Substitutions in an antibody Fv against 50S ribosomal protein L7

The target is 50S ribosomal protein L7 from the Terrabacteria group, with the sequence: MSKHVPERMCVACRRRRPKGELLRLLLTTAGVEIDPTGKKPGRGAYVCKDSPECWEEKKLRRFAKGQAKALSEALRAFFA

The starting Fv, with heavy and light chains each numbered sequentially: VH: QVQLQESGAEVMKPGASVKISCKATGYTFTDYILEWMKQRPGGGLEYIGEIQLYNGDIYYNEKFKGKATFTADTSSNTAYMQLSSLTSEDSAVYYCARTDHDDEYWGQGTTLTVSS VL: DIELTQSPATLSVTPGDSVSLSCRASQSISDYLHWYQQKSHEPPRLLIKYADSLQSGIPSRFSGSGSGTDFTLSINSVETEDFGMYFCGQDYSRPTTFGGGTKLEIK

Structure prediction before any mutation:
Amino acid sequence: MSKHVPERMCVACRRRRPKGELLRLLLTTAGVEIDPTGKKPGRGAYVCKDSPECWEEKKLRRFAKGQAKALSEALRAFFA
Amino acid sequence: QVQLQESGAEVMKPGASVKISCKATGYTFTDYILEWMKQRPGGGLEYIGEIQLYNGDIYYNEKFKGKATFTADTSSNTAYMQLSSLTSEDSAVYYCARTDHDDEYWGQGTTLTVSS
Amino acid sequence: DIELTQSPATLSVTPGDSVSLSCRASQSISDYLHWYQQKSHEPPRLLIKYADSLQSGIPSRFSGSGSGTDFTLSINSVETEDFGMYFCGQDYSRPTTFGGGTKLEIK
């Protein structure tokens, strides 16, 4: 039986969680974007909404590379 | 223990295509990013690109767009790289690697020789 | 693409000497600089990640320093198993790029 709510992995902590518990991120040629509605086209990555440790720069480095610091700051501002 | 086992050496003619495999063991294959690198004899390393196995997203280095194609089979924990329209410039050792923020694991390398 | 320039191209030393290998980036890469050792017919081996973080299983005679554009790998008292190629690599931005390498060879 397929699940009612699809799961995705948080790129920071690697936990698999229902999509609604995660904030969608897009890696574009211009940088990393936050997609709060989940409606933008393309494949996305995800980060936990309720876990501030997942917004730490070091945990975002593999995904965001040199943009990890800016992404960390944007995530903290978004959830402030 | 994490291990990446690549397919064996290949000798190919110009114009052909080849598919190199990278079988992963010892970890959850779909949790990670897998990268591909090229190393020509006497030359440095070149990054070909990566596949994010948790979402299927792929990045190709511009230099290799149209040359390399990444796929994966999650049922066999195997990543693939196809190289098309081979020329002598494609003769190299090719590596797959699982990179992370605190460790890296590399395959043993696949030697490709393209000669007429 | 971010270029990495390694120098010198070759270092000839006697076991017991201490050496430093240089890697310079064409623009700031913060601490996104990683050091690799490669011996003949082997894949690269990660020594140091993020400029100064020594990897598990790597002897403490290896150390890294630097940030921004200038980075150094230091080997205190070179041992015979240390001879081979050394590469730096950056993943600050895609594409990942590597230096041309420094060959460490016996004098």
């Amino acid at each position: 039986m397929s699940k009612h709510v699809p799961e995705r992995m948080c790129v920071a902590c690697r936990r698999r969680r229902p999509k609604g518990e995660l904030l969608r991120l897009l890696l574009t040629t211009a940088g990393v974007e936050i997609d709060p509605t989940g409606k933008k086209p393309g494949r996305g990555a995800y980060v936990c909404k309720d876990s501030p440790e997942c917004w730490e720069e070091k945990k975002l480095r593999r995904f965001a590379k040199g943009q990890a610091k800016a992404l960390s700051e944007a995530l903290r501002a978004f959830f402030a | 223990q994490v291990q990446l086992q690549e397919s064996g050496a290949e000798v190919m003619k110009p114009g052909a295509s080849v598919k190199i495999s990278c079988k992963a063991t010892g970890y959850t294959f779909t949790d990670y990013i897998l990268e591909w690198m090229k190393q020509r004899p006497g030359g440095g390393l070149e990054y070909i690109g990566e596949i994010q196995l948790y979402n299927g997203d792929i990045y190709y280095n511009e230099k290799f767009k149209g040359k390399a194609t990444f796929t994966a089979d999650t049922s066999s924990n195997t990543a693939y790289m196809q190289l098309s329209s081979l020329t002598s410039e494609d003769s190299a050792v090719y590596y797959c690697a699982r990179t992370d923020h605190d460790d890296e694991y590399w395959g043993q390398g696949t030697t490709l020789t393209v000669s007429s | 693409d971010i270029e990495l320039t390694q120098s010198p191209a070759t270092l000839s030393v006697t076991p017991g000497d201490s050496v430093s290998l240089s890697c310079r980036a064409s623009q700031s890469i913060s601490d996104y600089l990683h050091w690799y050792q490669q011996k003949s017919h082997e894949p690269p081996r990660l020594l140091i990640k993020y400029a100064d973080s020594l990897q598990s299983g790597i002897p403490s005679r290896f150390s890294g320093s630097g940030s921004g554009t200038d980075f150094t790998l230091s080997i205190n008292s070179v041992e015979t198993e240390d001879f081979g190629m050394y590469f730096c690599g950056q993943d600050y931005s895609r594409p990942t790029t590597f230096g041309g390498g420094t060959k460490l060879e016996i004098k």

All the structures and outcomes described here are computed predictions, not laboratory measurements.

1. Light Y32E + light D91E ranks far worse than the starting design. Both positions face the same stretch of the target. In CDR-L1, light Y32 lies against target R61, K65 and G66 and hydrogen bonds to the K65 backbone, while in CDR-L3, light D91 forms a salt bridge with K65. The mutant has no reliable pose from which to read new contacts. Glutamate suits a basic surface in charge, but it lacks the ring's broad face and reaches farther than aspartate. Either could matter, and the starting design remains the incumbent.

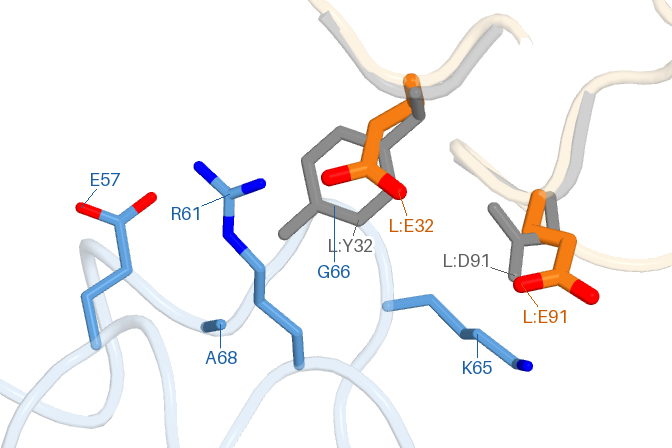
Light Y32E + light D91E, overlaid on the earlier pose near target R61, K65 and G66, with old side chains gray, new ones orange and target residues blue. Dashes in these pictures mark polar contacts in a single prediction; the text goes by what most predictions agree on, which may be fewer bonds.

2. With heavy I33V + light Y32R, the predicted effect is strongly negative. Heavy I33 in CDR-H1 rests against target R62, and valine offers less surface for that job. Arginine at light 32 would put positive charge beside target R61 and K65, where the tyrosine sat. Again the model cannot place the Fv with confidence, and the two substitutions cannot be separated.

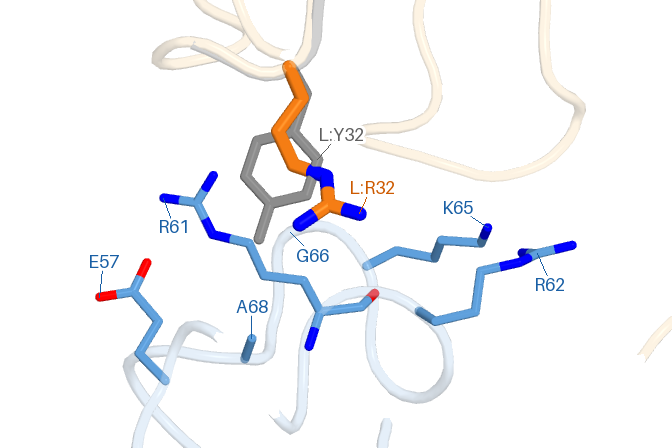
Light Y32R, superposed on the earlier pose, with target R61, R62, K65 and G66.

3. Light D31W also ranks much worse. The CDR-L1 aspartate pairs with R61 on a target helix, whereas the tryptophan mutant yields no dependable pose. Since this is a single substitution, the position itself matters, probably through the lost salt bridge, the added bulk, or both.

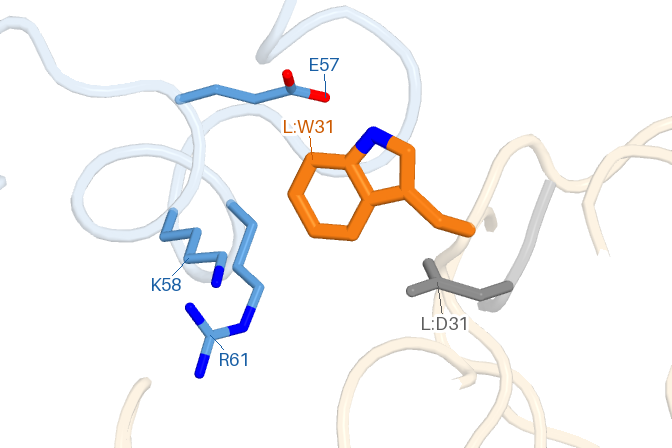
Light D31W beside target E57, K58 and R61.

4. The modelled interface improves with heavy G56I. This CDR-H2 residue hydrogen bonds through its backbone to R43 in a target loop, both before and after, and the new side chain adds no clear contact. A branched residue might restrict the antibody loop usefully, but the contacts do not explain the gain. This mutant becomes the incumbent.

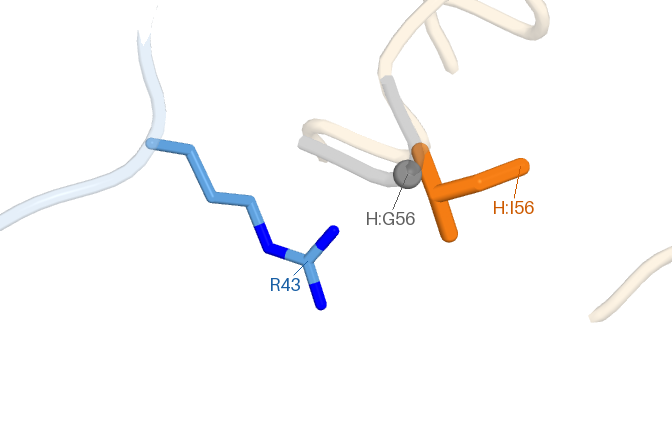
Heavy G56I next to target R43.

5. Heavy E50M has a large negative predicted effect. The CDR-H2 glutamate only grazes target K65, and methionine makes no lasting contact. The changes spread, though: light R94 no longer lies against K65, and heavy Y54 loses target V11. Because light R94 and target K65 are both positive, a nearby carboxylate may be what makes their close approach tolerable. A residue can evidently matter more than its direct contacts suggest.

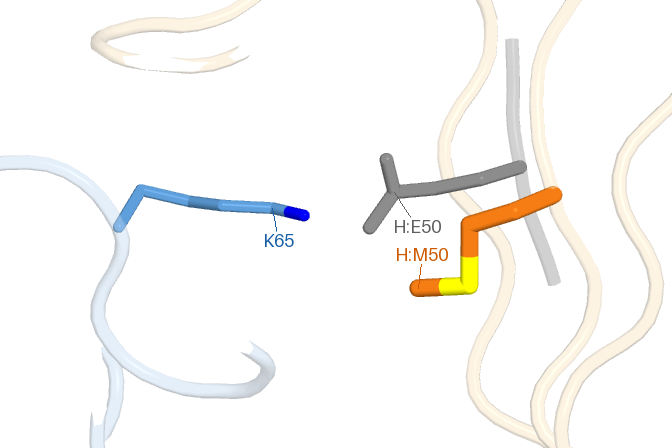
Heavy E50M with target K65.

6. Heavy E104D ranks about level with the incumbent. Neither acid at this CDR-H3 position engages the target consistently, so shortening the side chain while keeping its charge has little to disturb. The substitution is not kept.

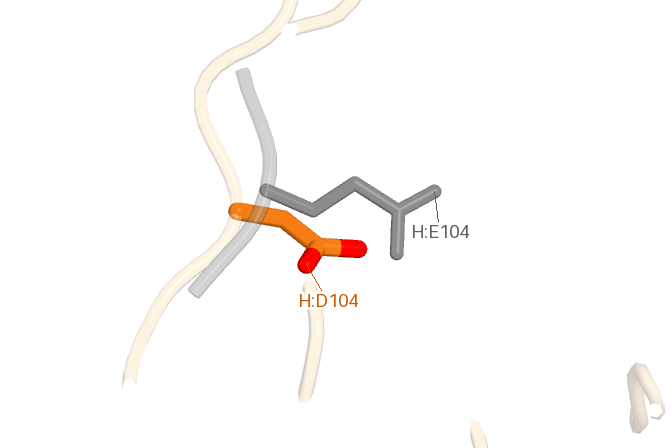
Heavy E104D, with no target residue near enough to be drawn.

7. For heavy T30L + heavy Y54L, the modelled interface deteriorates. In CDR-H1, heavy T30 hydrogen bonds to target R16 through both backbone and side chain; leucine loses that bonding and merely brushes target M9. In CDR-H2, heavy Y54 covers target M9 and V11, but leucine reaches only M9. Nearby, heavy D57 gains a salt bridge to target R43 as heavy I56 loses its backbone bond to it. The new ion pair apparently does not make up for the losses, though which leucine costs more is unresolved.

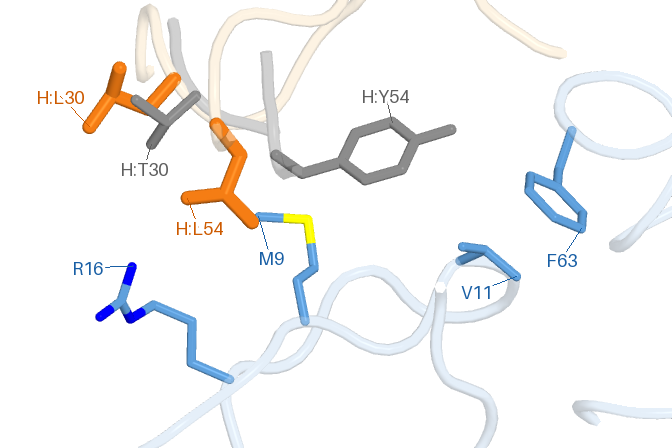
Heavy T30L + heavy Y54L near target M9, V11 and R16.

8. Light Y92F leaves the ranking essentially unchanged. Either aromatic residue in CDR-L3 packs against target G66 and shares a backbone-to-backbone hydrogen bond with it. Neither interaction needs the hydroxyl, which fits the neutral result. The incumbent keeps its tyrosine.

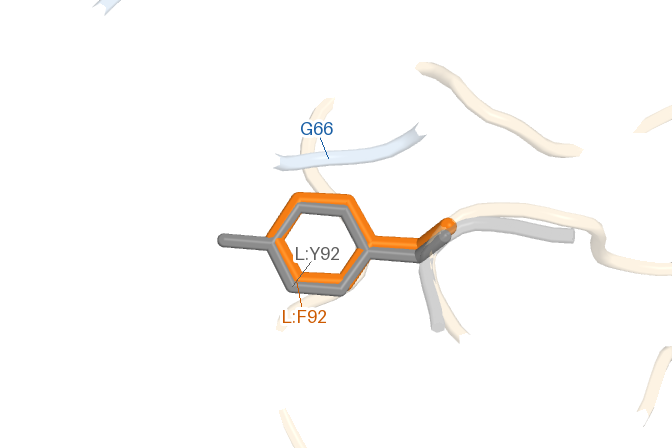
Light Y92F against target G66.

9. Heavy I56G + heavy D57F ranks better. Position 56 returns to glycine and now only skims target R43, without the backbone bond. Heavy D57 had little contact with R43, whereas phenylalanine packs against it and against L27 and T28 on a target strand. A ring can cover both leucine and the aliphatic stem of arginine, so the added packing is a plausible source of the gain, although glycine may help the loop accommodate it. Both substitutions pass into the new incumbent.

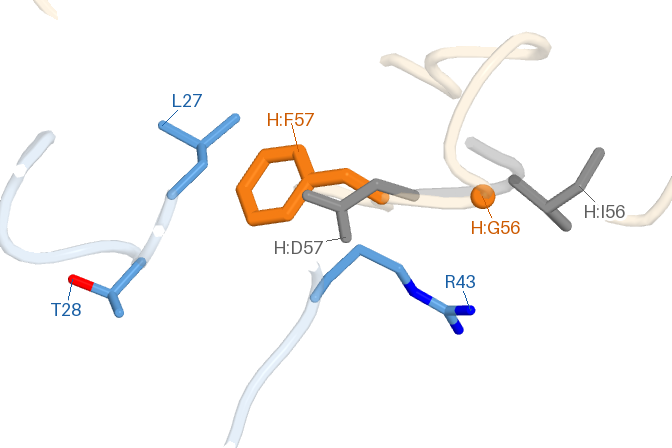
Heavy I56G + heavy D57F with target L27, T28 and R43.

10. The predicted effect of heavy F57D + heavy T99V is negative. Aspartate still lies against target R43 but gives up L27 and T28. Heavy T99 in CDR-H3, which hydrogen bonded to target R62 in the starting design, has no stable contact in the incumbent, and valine makes none either. The visible loss is therefore at heavy 57, which supports the value of the ring without excluding a cost from valine.

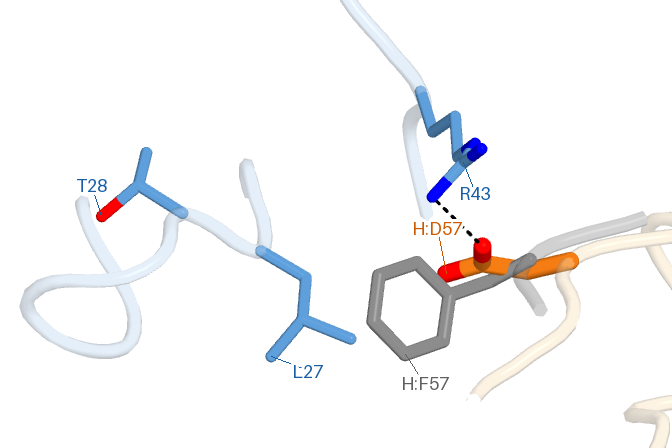
Heavy F57D beside target L27, T28 and R43.

11. Heavy T99P makes no appreciable difference to the ranking. Threonine has no persistent target contact here, and proline just reaches target R62. CDR-H3 seems to tolerate the constrained backbone without profiting from it, so the incumbent stands.

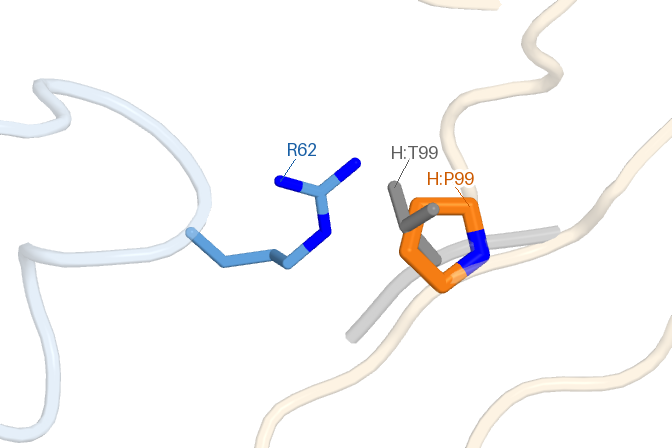
Heavy T99P near target R62.

12. Heavy F57Y + light Y92F ranks about the same as the incumbent. Tyrosine at heavy 57 holds on to target L27 but loses the packing on T28 and R43, while light F92 again preserves the interactions with target G66. This suggests that a ring against L27 is the useful feature at heavy 57. Neither substitution is carried forward.

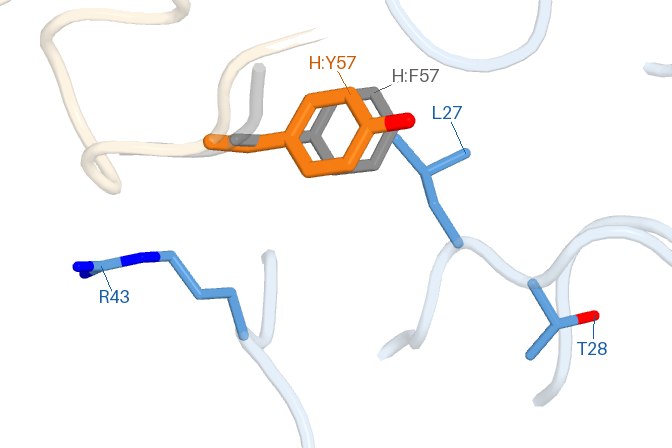
Heavy F57Y with target L27, T28 and R43.

13. With heavy Q52H, the predicted effect is positive. Glutamine and histidine alike make only glancing contact from CDR-H2 to target L27 and F63. The differences appear elsewhere: heavy N55 recovers a hydrogen bond to the target G44 backbone, and light R94 gains one to the F63 backbone. The more rigid imidazole may help seat the surrounding loops, an indirect benefit. This mutant takes over as the incumbent.

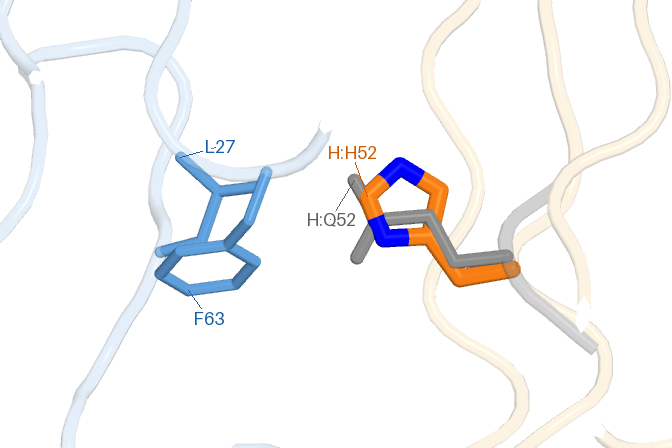
Heavy Q52H near target L27 and F63.

14. The predicted effect of heavy Y54W is neutral. Tryptophan covers target M9 and V11 as tyrosine does, and heavy D31 picks up some packing on target R14. This hydrophobic patch appears to accept either aromatic residue, with no reward for the larger one. Tyrosine stays.

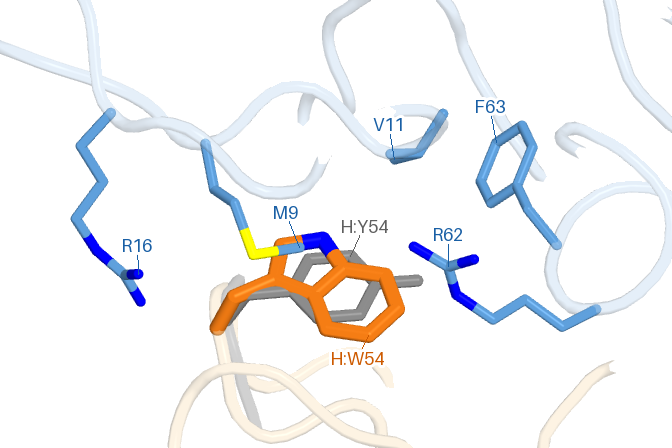
Heavy Y54W with target M9, V11, R16, R62 and F63.

15. Light Y32D makes the modelled interface deteriorate sharply. Aspartate does form a salt bridge with target R61, but it forfeits the tyrosine's packing across R61, K65 and G66 and the hydrogen bond to the K65 backbone. Here the position is tested alone, and complementary charge appears to be a poor substitute for the aromatic side chain. That reading also fits the glutamate and arginine mutants.

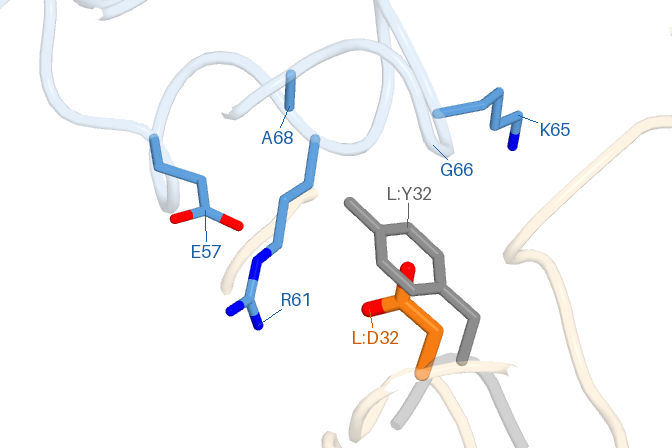
Light Y32D beside target R61, K65 and G66.

The best design overall is mutant 13, which differs from the start by heavy Q52H + heavy D57F. It ranks far better than the start, and its interface is predicted with confidence. Its sequences are: VH: QVQLQESGAEVMKPGASVKISCKATGYTFTDYILEWMKQRPGGGLEYIGEIHLYNGFIYYNEKFKGKATFTADTSSNTAYMQLSSLTSEDSAVYYCARTDHDDEYWGQGTTLTVSS VL: DIELTQSPATLSVTPGDSVSLSCRASQSISDYLHWYQQKSHEPPRLLIKYADSLQSGIPSRFSGSGSGTDFTLSINSVETEDFGMYFCGQDYSRPTTFGGGTKLEIK

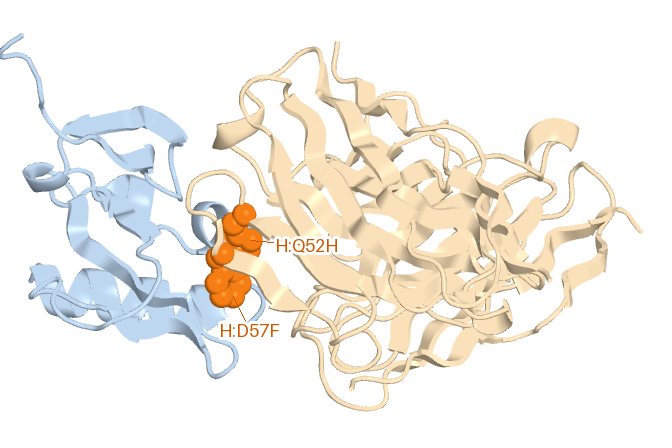
The final complex, with the target pale blue, the Fv pale orange and the side chains that differ from the start as orange spheres.

Against this basic target, the predictions favor well-placed acids combined with aromatic packing. In the final model, light D31 pairs with target R61, light D91 with K65, heavy D31 with R16, and heavy D100 with R14 and R62, although only light D31 is tested alone. Heavy 50 also prefers glutamate to methionine, despite its slight contact with K65. Heavy T30 and N55 supply hydrogen bonds to target R16 and the R43–G44 loop.

The favored rings are tyrosine at light 32 across target R61, K65 and G66, tyrosine or tryptophan at heavy 54 over M9 and V11, phenylalanine or tyrosine at heavy 57 against L27, and either of those at light 92 against G66. Histidine is preferred to glutamine at heavy 52, while the tested changes at heavy 104 and to proline at heavy 99 offer nothing. The predictions argue against trading light Y32 for a charged residue, replacing light D31 or heavy E50 with a bulky hydrophobic one, and putting leucine at heavy 30 and 54 together.